A glutamine in the C-terminal tail marked the site on this target, a single-stranded DNA-binding protein from unclassified Zetaproteobacteria: the starting nanobody paired its CDR3 backbone with that residue's backbone. All structures were predicted, and each swap's effect was judged from the computed interface, with nothing measured.

Target sequence: MTAGLNQASLSGVLTEVRQRWTPDGSFALIAALSIARPELGAARASNQETQPIPLRAAGKVAEALSRLEGKGVAVRGILRRRYYSRDNTPHWGQVEIWVEECHPIQVQEEEHG

Starting nanobody: QVQLQESGGGLVQAGGSLRLSCTYSGQSGGPLLMGWFRQAPGKERETVATIDLVFNTIQYADAVKGRFTISRDNAKDTVYLEMNSLKPEDTAVYYCASVVLLRSGGYKYNWGQGTQVTVSS

Backbone model:
């Protein structure tokens, strides 16, 4: 095991699941994990803000995630950006987590104060 | 509602050992993370040790590495802090904390009432 490698672990609510099939017949998934958004800089009105973090998965992990939209999920994987060429101009896509491992987790309902 | 039950604090001589325990209970599933924090008089609360209960990742504050060990008992939603080679500077109120995931995607921290650890020279 090596330290200092590209790794990310996050827990949140799975949203925006979209499924696709790759040419080799494997199952692929694009989704977002809604997680807490830390405050940076000047304070604002809400400490409950969340943010979508892009996810991508393939194979068995994608199959597992496909059943979990709307549920709590913990993921572990690596950060990457897609790189592609459009009209001979290179582009970097958004940062996403390539999910290597996922686990369903239970959520607690927020109660009125 | 989530409840944390702490035990194991007390008075011990320098060089001695104590074991703290913390049991999580509630109506929903278990927490994502549990850990121990401490606050000495006149100082800010600081992290001592944490364990990620999904991936079993453990982290320690530098001041306690090699002397303290955090562990878990999955069957009881309990974490332990085994404190060895205690020093007077370890004297503090030790708090158990847990983190749960909310439906919104946010996190909720829950704190125990704290247990006093006093290390005499």
């Amino acid at each position: 095991m090596t330290a200092g490698l590209n790794q990310a672990s996050l827990s949140g609510v799975l949203t925006e699941v979209r499924q696709r099939w790759t040419p080799d017949g494997s199952f692929a998934l694009i989704a977002a994990l809604s997680i807490a958004r830390p405050e940076l800089g000047a304070a604002r009105a809400s400490n409950q803000e969340t943010q979508p973090i892009p996810l991508r998965a393939a194979g068995k992990v994608a199959e597992a995630l496909s059943r979990l939209e709307g549920k709590g999920v913990a993921v572990r994987g690596i950060l990457r950006r897609r790189y592609y060429s459009r009209d001979n101009t290179p582009h970097w896509g958004q940062v996403e987590i390539w999910v290597e491992e996922c686990h369903p987790i239970q959520v607690q309902e927020e109660e009125h104060g | 509602q989530v409840q944390l039950q702490e035990s194991g604090g007390g008075l011990v001589q320098a060089g001695g050992s104590l074991r703290l325990s913390c049991t999580y209970s509630g109506q929903s599933g278990g927490p994502l993370l549990m850990g121990w924090f401490r606050q000495a008089p006149g100082k800010e609360r600081e992290t001592v040790a944490t364990i990620d209960l999904v991936f079993n990742t453990i982290q320690y504050a530098d001041a306690v590495k090699g002397r303290f060990t955090i562990s878990r008992d999955n069957a009881k939603d309990t974490v332990y802090l085994e404190m060895n080679s205690l020093k007077p500077e370890d004297t503090a109120v030790y708090y158990c904390a847990s983190v749960v995931l909310l439906r919104s995607g946010g996190y909720k921290y829950n704190w125990g009432q704290g247990t006093q650890v006093t290390v005499s020279s």

Numbering is sequential along each chain and follows no antibody scheme. The glutamine, target Gln108, hydrogen-bonded to binder Leu101 and Arg103, and Arg103 also formed a salt bridge with target Glu109. In CDR2, Val54 and Phe55 rested on the target's strands around Ala74 and His103, while Leu32 of CDR1 met target Ser11 and Ile105. This design was the first parent, meaning the best design so far, from which each mutant was made and against which it was compared.

F55L/S104R/G106S scored below the parent. Binder Phe55 had covered target Ala74, Val75, Arg76, Glu101 and His103, Ser104 had hydrogen-bonded to target Glu110, and Gly106 had grazed target Ala36 and Thr50. The mutant could not be placed reliably. Losing the broad aromatic ring was a plausible cost, though the swaps could not be separated.

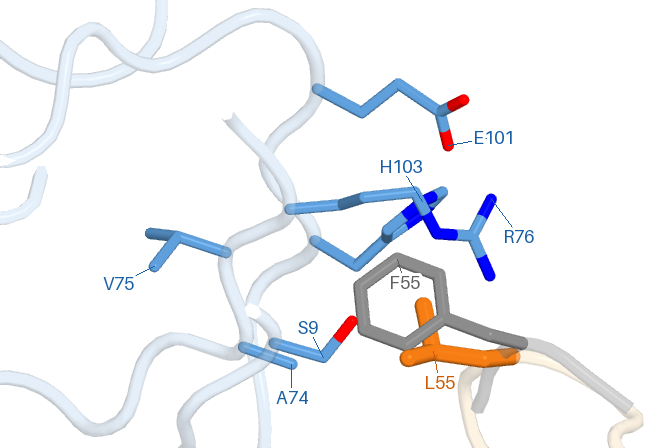
F55L beside target Ala74, Arg76 and His103, with the old side chain gray, the new one orange and target residues blue. In every panel, a dashed line is a polar contact in that particular model; only those that persist from model to model count as bonds in the text.

G30S/L32I/Y107R was computed to be favorable and became the parent. Binder Tyr107 had hydrogen-bonded to the backbone of target Ser11; arginine gave that up, stayed against Ala36 and paired its backbone with target Asn47. Binder Ile32 only brushed the leucine's partners, and position 30 still made no lasting contact. Binder Phe37 and Tyr109 newly reached target Ala43 and Ala45, respectively, so a wider footprint may have helped.

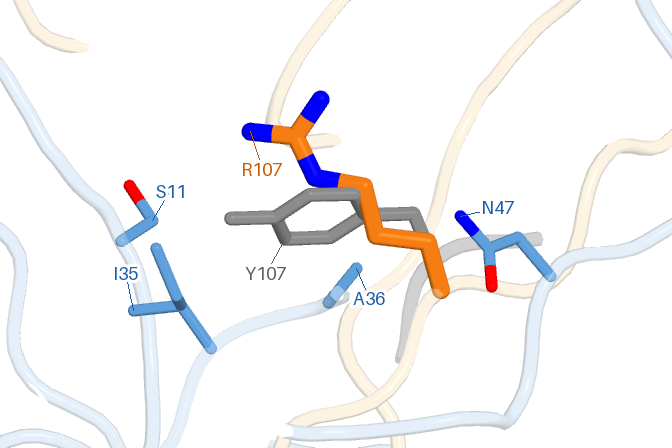
Y107R with target Ser11, Ile35, Ala36 and Asn47.

I32V/L101F/R103Y was predicted to be very harmful, and no dependable complex emerged. Binder Ile32 had made little contact, but Leu101 had nestled among target Gly12, Ile105 and Val107, and Arg103 had paired with target Glu109. A rigid ring may have fitted the leucine's space poorly, while tyrosine could not replace the arginine's charge.

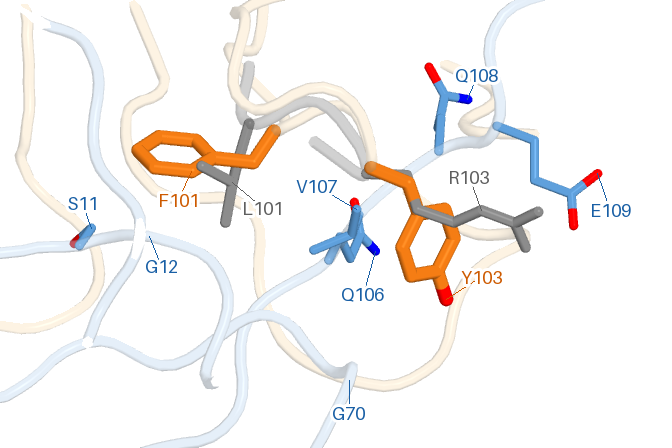
L101F and R103Y near target Gly12, Val107, Gln108 and Glu109.

The single swap P31I scored above the parent and was carried forward. Neither residue at this CDR1 position held a steady contact, but its neighbors shifted: binder Ser30 settled on target Val107 and Ile32 on target Ser11, while binder Phe37 left Ala43. Removing proline's backbone constraint probably let the loop sit better.

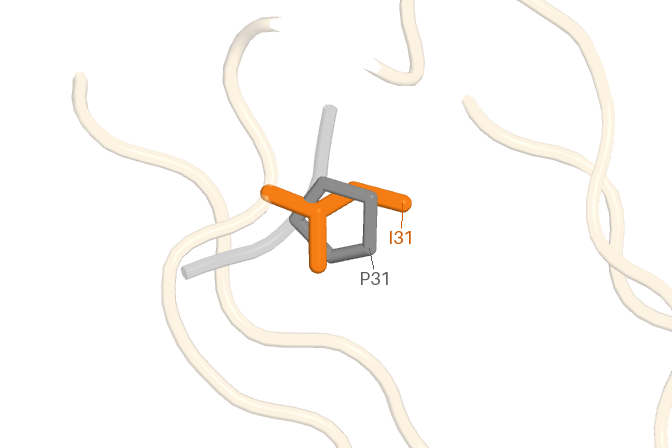
P31I, with no target residue near enough to draw.

I32L/V54L/G106A scored far below the parent. Binder Ile32 had lain against target Ser11, Val54 against target Ala74 and His103, and Gly106 close to target Ala36 and Thr50. With the mutant's placement uncertain, crowding from the larger residues at 54 and 106 remained only a possible explanation.

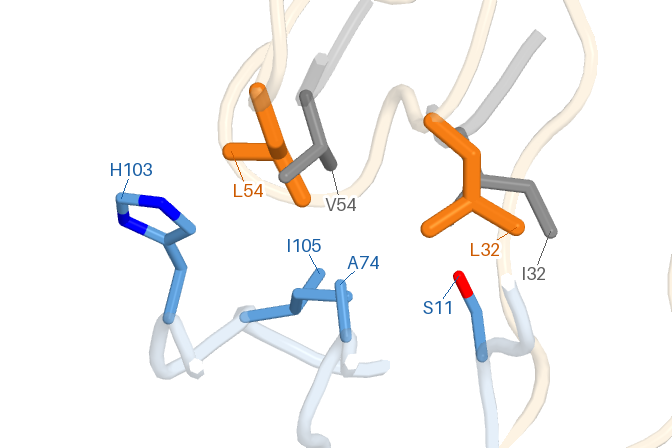
V54L and I32L with target Ser11, Ala74, His103 and Ile105.

T57D was predicted to be harmless, scoring about level with the parent, which was retained. In CDR2, Thr57 had had no regular partner, whereas aspartate formed a salt bridge with target Arg76. The cost of stripping water from the charges may have offset their attraction.

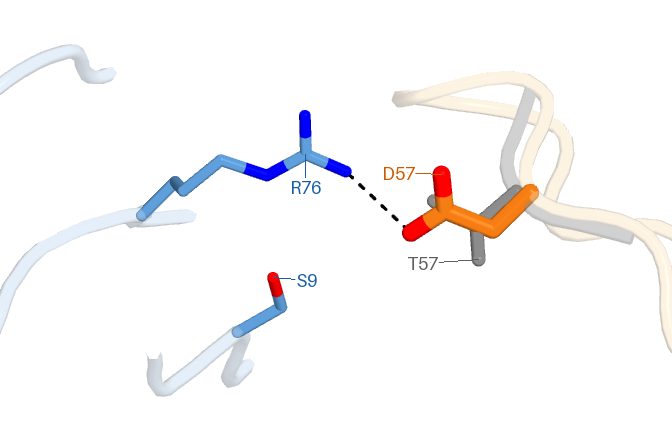
T57D beside target Ser9 and Arg76.

S30N/F55L/S104N was computed to be unfavorable. Binder Leu55 kept target Ser9, Ala74 and Arg76, adding a backbone hydrogen bond to the arginine, but lacked the ring's reach to Val75, Glu101 and His103. Binder Asn30 only skimmed the tail where serine had packed, and Asn104 lost the hydrogen bond to target Glu110. Thinner coverage of both strands and tail was the likely cause.

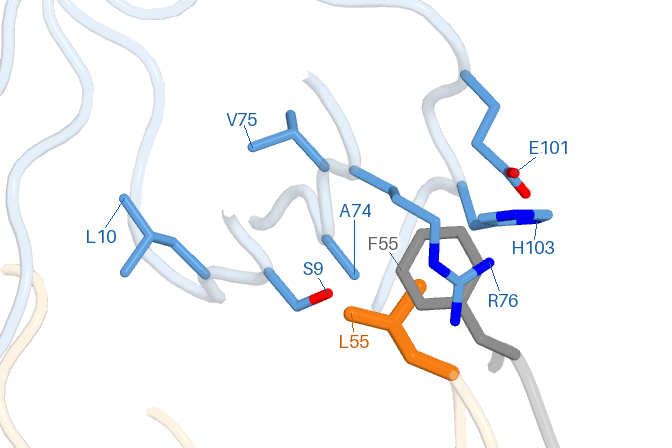
F55L among target Ser9, Ala74, Val75, Arg76, Glu101 and His103.

S28I/L33T/K108R was predicted to be helpful and supplied the next parent. Binder Lys108 had scarcely reached target Gln108, but arginine hydrogen-bonded to it. The same glutamine gained a hydrogen bond from binder Ser30 and packing from Leu102. This closer enclosure may explain the gain, although indirect effects from positions 28 and 33, which stayed off the target, could not be excluded.

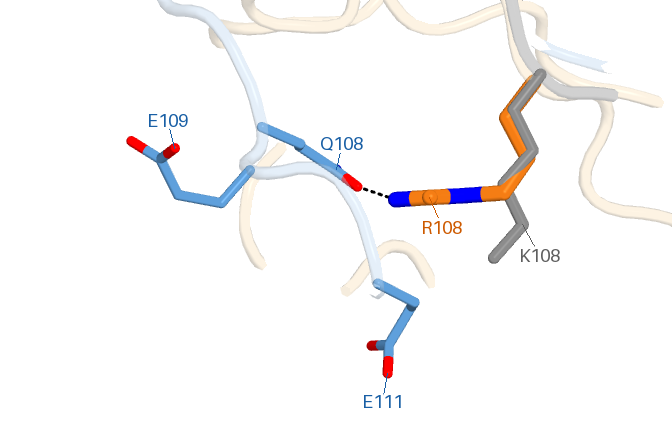
K108R with target Gln108, Glu109 and Glu111.

T57D/I58K/V100S scored below the parent. Binder Asp57 again bridged to target Arg76, and position 58 stayed out of contact. In CDR3, Val100 had rested on target Gln108, which serine hardly reached, and binder Gly29 lost its backbone bond to target Gln106. Since T57D alone had been neutral, suspicion fell on the other swaps, especially the loss of valine.

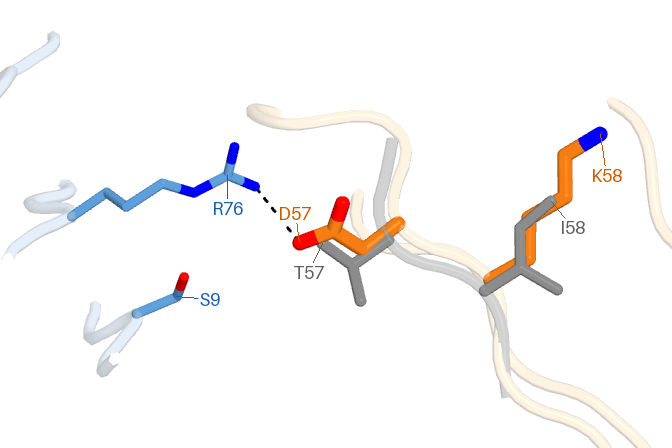
T57D and I58K near target Ser9 and Arg76.

For L102Y/R103Y/G105S, the computed effect was strongly unfavorable. Both tyrosines lay along the target's tail, but binder position 103 lost its salt bridge with Glu109. Binder Ser105 hydrogen-bonded to target Glu110 in place of glycine's backbone pairing with Ala36, and CDR1 lost packing on target Ser11 and Val107. Added aromatic surface apparently could not make up for these losses.

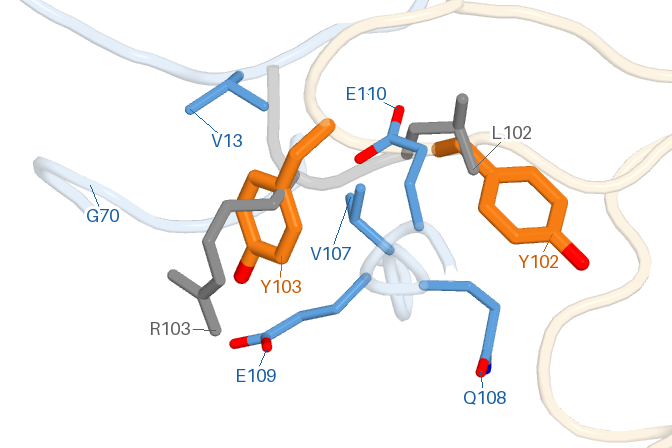
R103Y and L102Y along target Val107, Gln108, Glu109 and Glu110.

G106K/R107L/R108S was predicted to be harmful. Binder Lys106 reached beyond glycine's faint contacts to form a salt bridge with target Glu49, and Leu107 kept the packing on target Ala36. Binder Ser108, however, lost the arginine's hydrogen bond to target Gln108, which may have mattered more than the new charge pair.

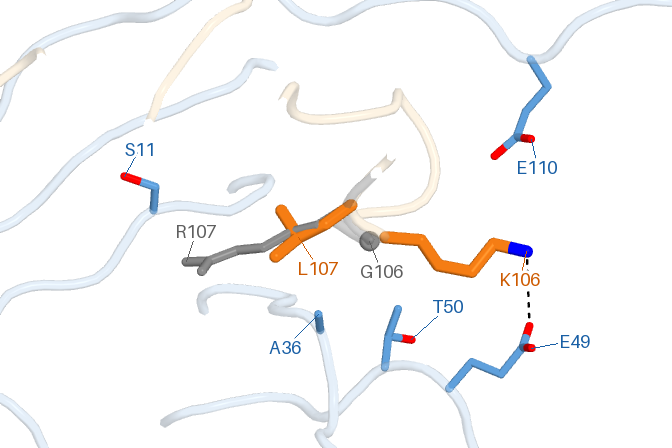
G106K and R107L with target Ala36, Glu49 and Thr50.

The mutant G29I/S30D/R108H scored far below the parent. Binder Ile29 lost glycine's backbone bond to target Gln106, perhaps because a branched residue could not adopt the same conformation. Binder Asp30 still bonded to target Gln108 but left Gln106 and Val107, and binder His108 gave up the glutamine for a glancing contact with target Ser46. Each swap thus removed some hold on the tail.

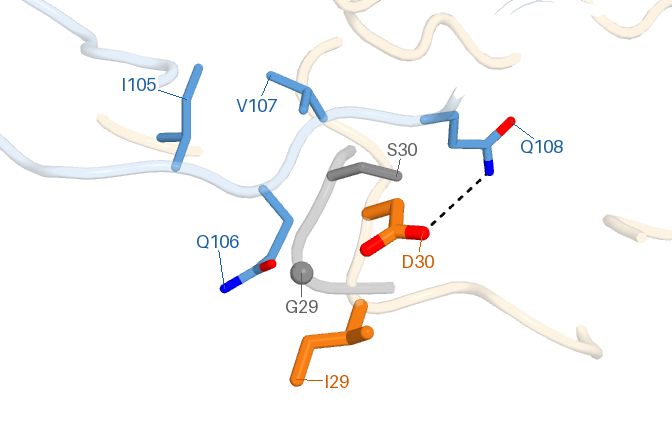
S30D and G29I beside target Ile105, Gln106, Val107 and Gln108.

On its own, V100S was computed to be unfavorable. Serine still lay against target Gln108 in this model, but binder Gly29 and Ser30 lost their hydrogen bonds to the tail, and Arg103 its packing on target Glu109. Valine's nonpolar bulk seemed to support the surrounding contacts, consistent with the earlier mutant carrying this swap.

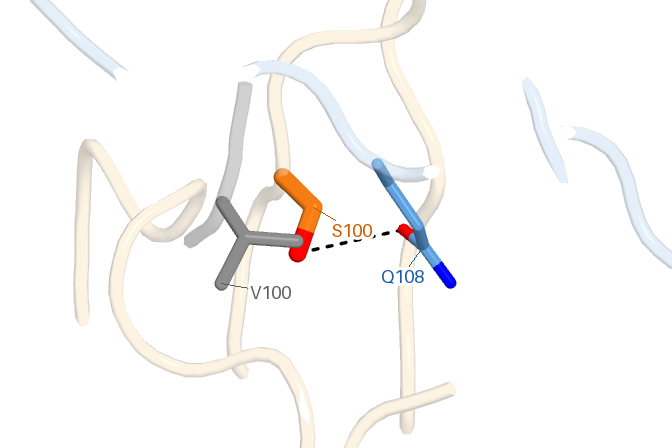
V100S next to target Gln108.

L101S/L102K/R107W was predicted to be severely harmful and yielded no trustworthy arrangement. Binder Leu101 had contacted target Gly12, Gly72, Ile105 and Val107, Leu102 had lain along target Gln108 and Glu110, and Arg107 had met target Ala36. A small polar serine would probably leave the hydrophobic patch unfilled, though any of the swaps could have contributed.

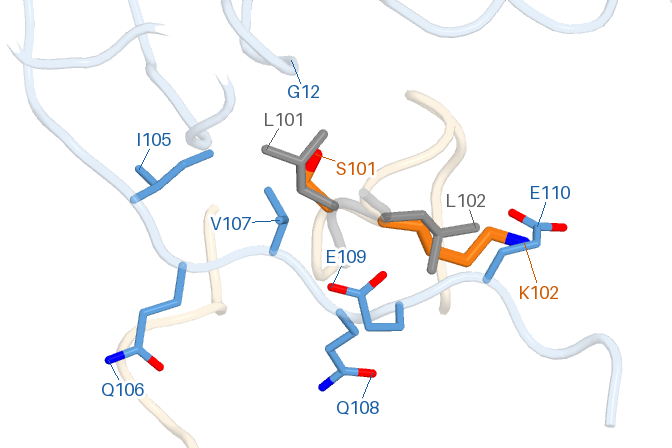
L101S and L102K with target Gly12, Ile105, Val107, Gln108 and Glu110.

S30Y/F55I/G106E scored far below the parent, and its geometry was too uncertain to read. The swaps replaced binder Ser30, which had bonded to target Gln108, the Phe55 ring spread across the strands, and the lightly engaged Gly106. As with leucine, an aliphatic residue at 55 accompanied a decline, but neither replacement was tested alone.

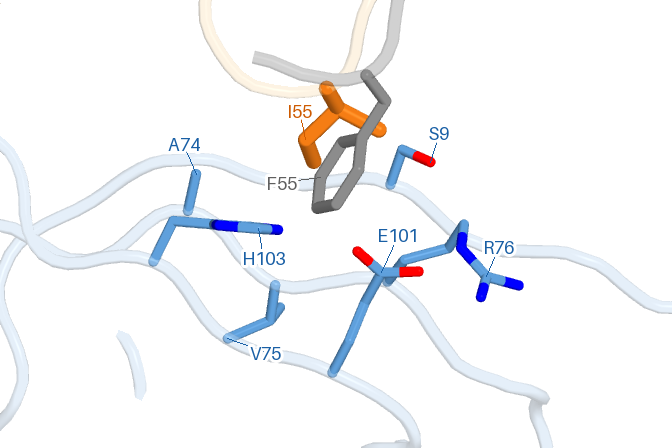
F55I among target Ser9, Ala74, Arg76 and His103.

L53R/T57D/G105L was computed to be favorable and was adopted as the parent. In CDR2, two previously idle positions met the target: Arg53 grazed Ile105, and Asp57 bridged to Arg76. Binder position 105 traded its backbone bond with target Ala36 for one with Glu110, and binder Arg103 now bonded to Glu110 and the backbone of target Gly70. Binder Ser30 and Arg103 both left target Val107, and Ser30 lost its bond to Gln108. The rearranged CDR3 may have provided the gain, but no swap was isolated as its source.

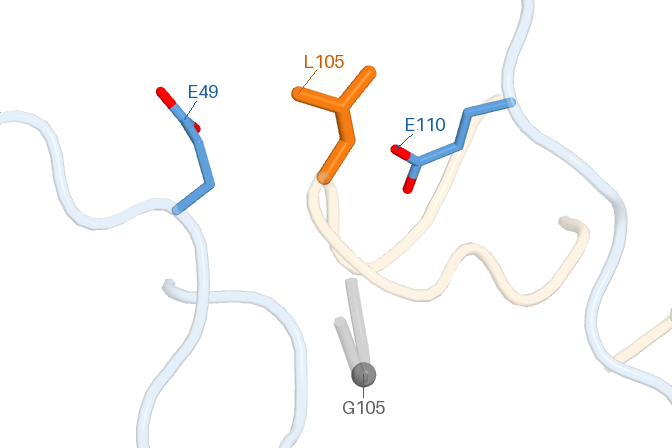
G105L near target Glu49 and Glu110, with the old binder laid onto the new pose.

With S30H/L102K/L105R, the predicted harm was large. Binder His30 and Lys102 kept their predecessors' packing and added hydrogen bonds to target Gln106 and Gln108, respectively, while Arg105 added a salt bridge with target Glu49. These local gains did not explain the result. Losses elsewhere may have counted, as binder Gly29, Ile32 and Phe55 parted from target Gln106, Ser11 and Ser9, in that order.

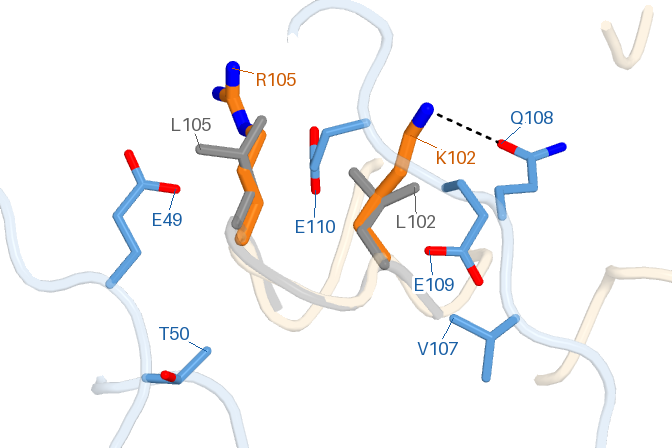
L105R and L102K with target Glu49, Gln108 and Glu110.

R103V alone scored far below the parent. Valine sat against target Val107 and Glu109 and paired its backbone with Gln108, but the arginine's bonds to target Gly70 and Glu110 disappeared. Binder Leu105 also lost its bond to Glu110, and Arg107 left target Ala36. A long, positive hydrogen-bond donor seemed to suit this acidic stretch much better than a short hydrophobic side chain.

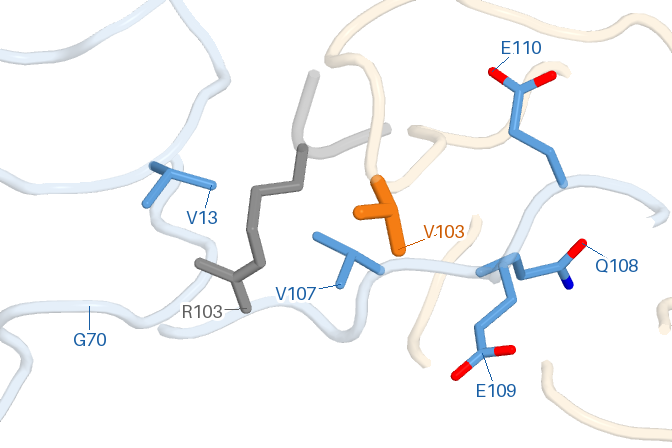
R103V among target Gly70, Val107, Gln108, Glu109 and Glu110.

The best design overall was the L53R/T57D/G105L mutant, which also carried G30S/L32I/Y107R, P31I and S28I/L33T/K108R. It scored far above the starting nanobody, and its interface was predicted with confidence.

Final nanobody: QVQLQESGGGLVQAGGSLRLSCTYSGQIGSIITMGWFRQAPGKERETVATIDRVFNDIQYADAVKGRFTISRDNAKDTVYLEMNSLKPEDTAVYYCASVVLLRSLGRRYNWGQGTQVTVSS

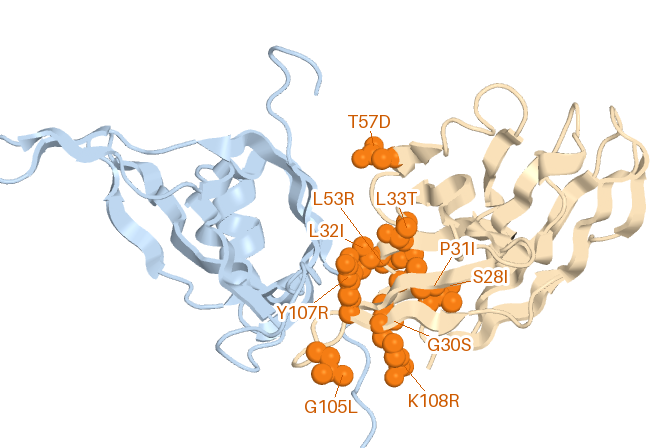
The whole final complex, with the target pale blue, the binder pale orange and side chains that differ from the start as orange spheres.

The predictions favored a binder that held the target's tail, from Gln106 to Glu110, while covering the neighboring strands. The clearest evidence came from single swaps in the binder: arginine was preferred to valine at 103, valine to serine at 100, and isoleucine to proline at 31. Combined swaps suggested, less firmly, keeping a flat aromatic Phe55 and compact Val54 on the strands, Ile32 against target Ser11, aliphatic Leu101 and Leu102 along the tail, small Gly29 and Ser30 beside it, and arginine at binder position 108. Binder Asp57, Leu105 and Arg107 belonged to helpful combinations, without individual proof of benefit.

The predictions went against mutants that removed the Phe55 ring or Arg103, exchanged Leu101 or Leu102 for aromatic or polar residues, or enlarged Gly106, although most of those swaps came with others. Extra salt bridges to target Glu49 or Arg76 were not enough to improve the computed interface, and mutants that gained them still scored lower when other parts of the binder lost too much of their hold.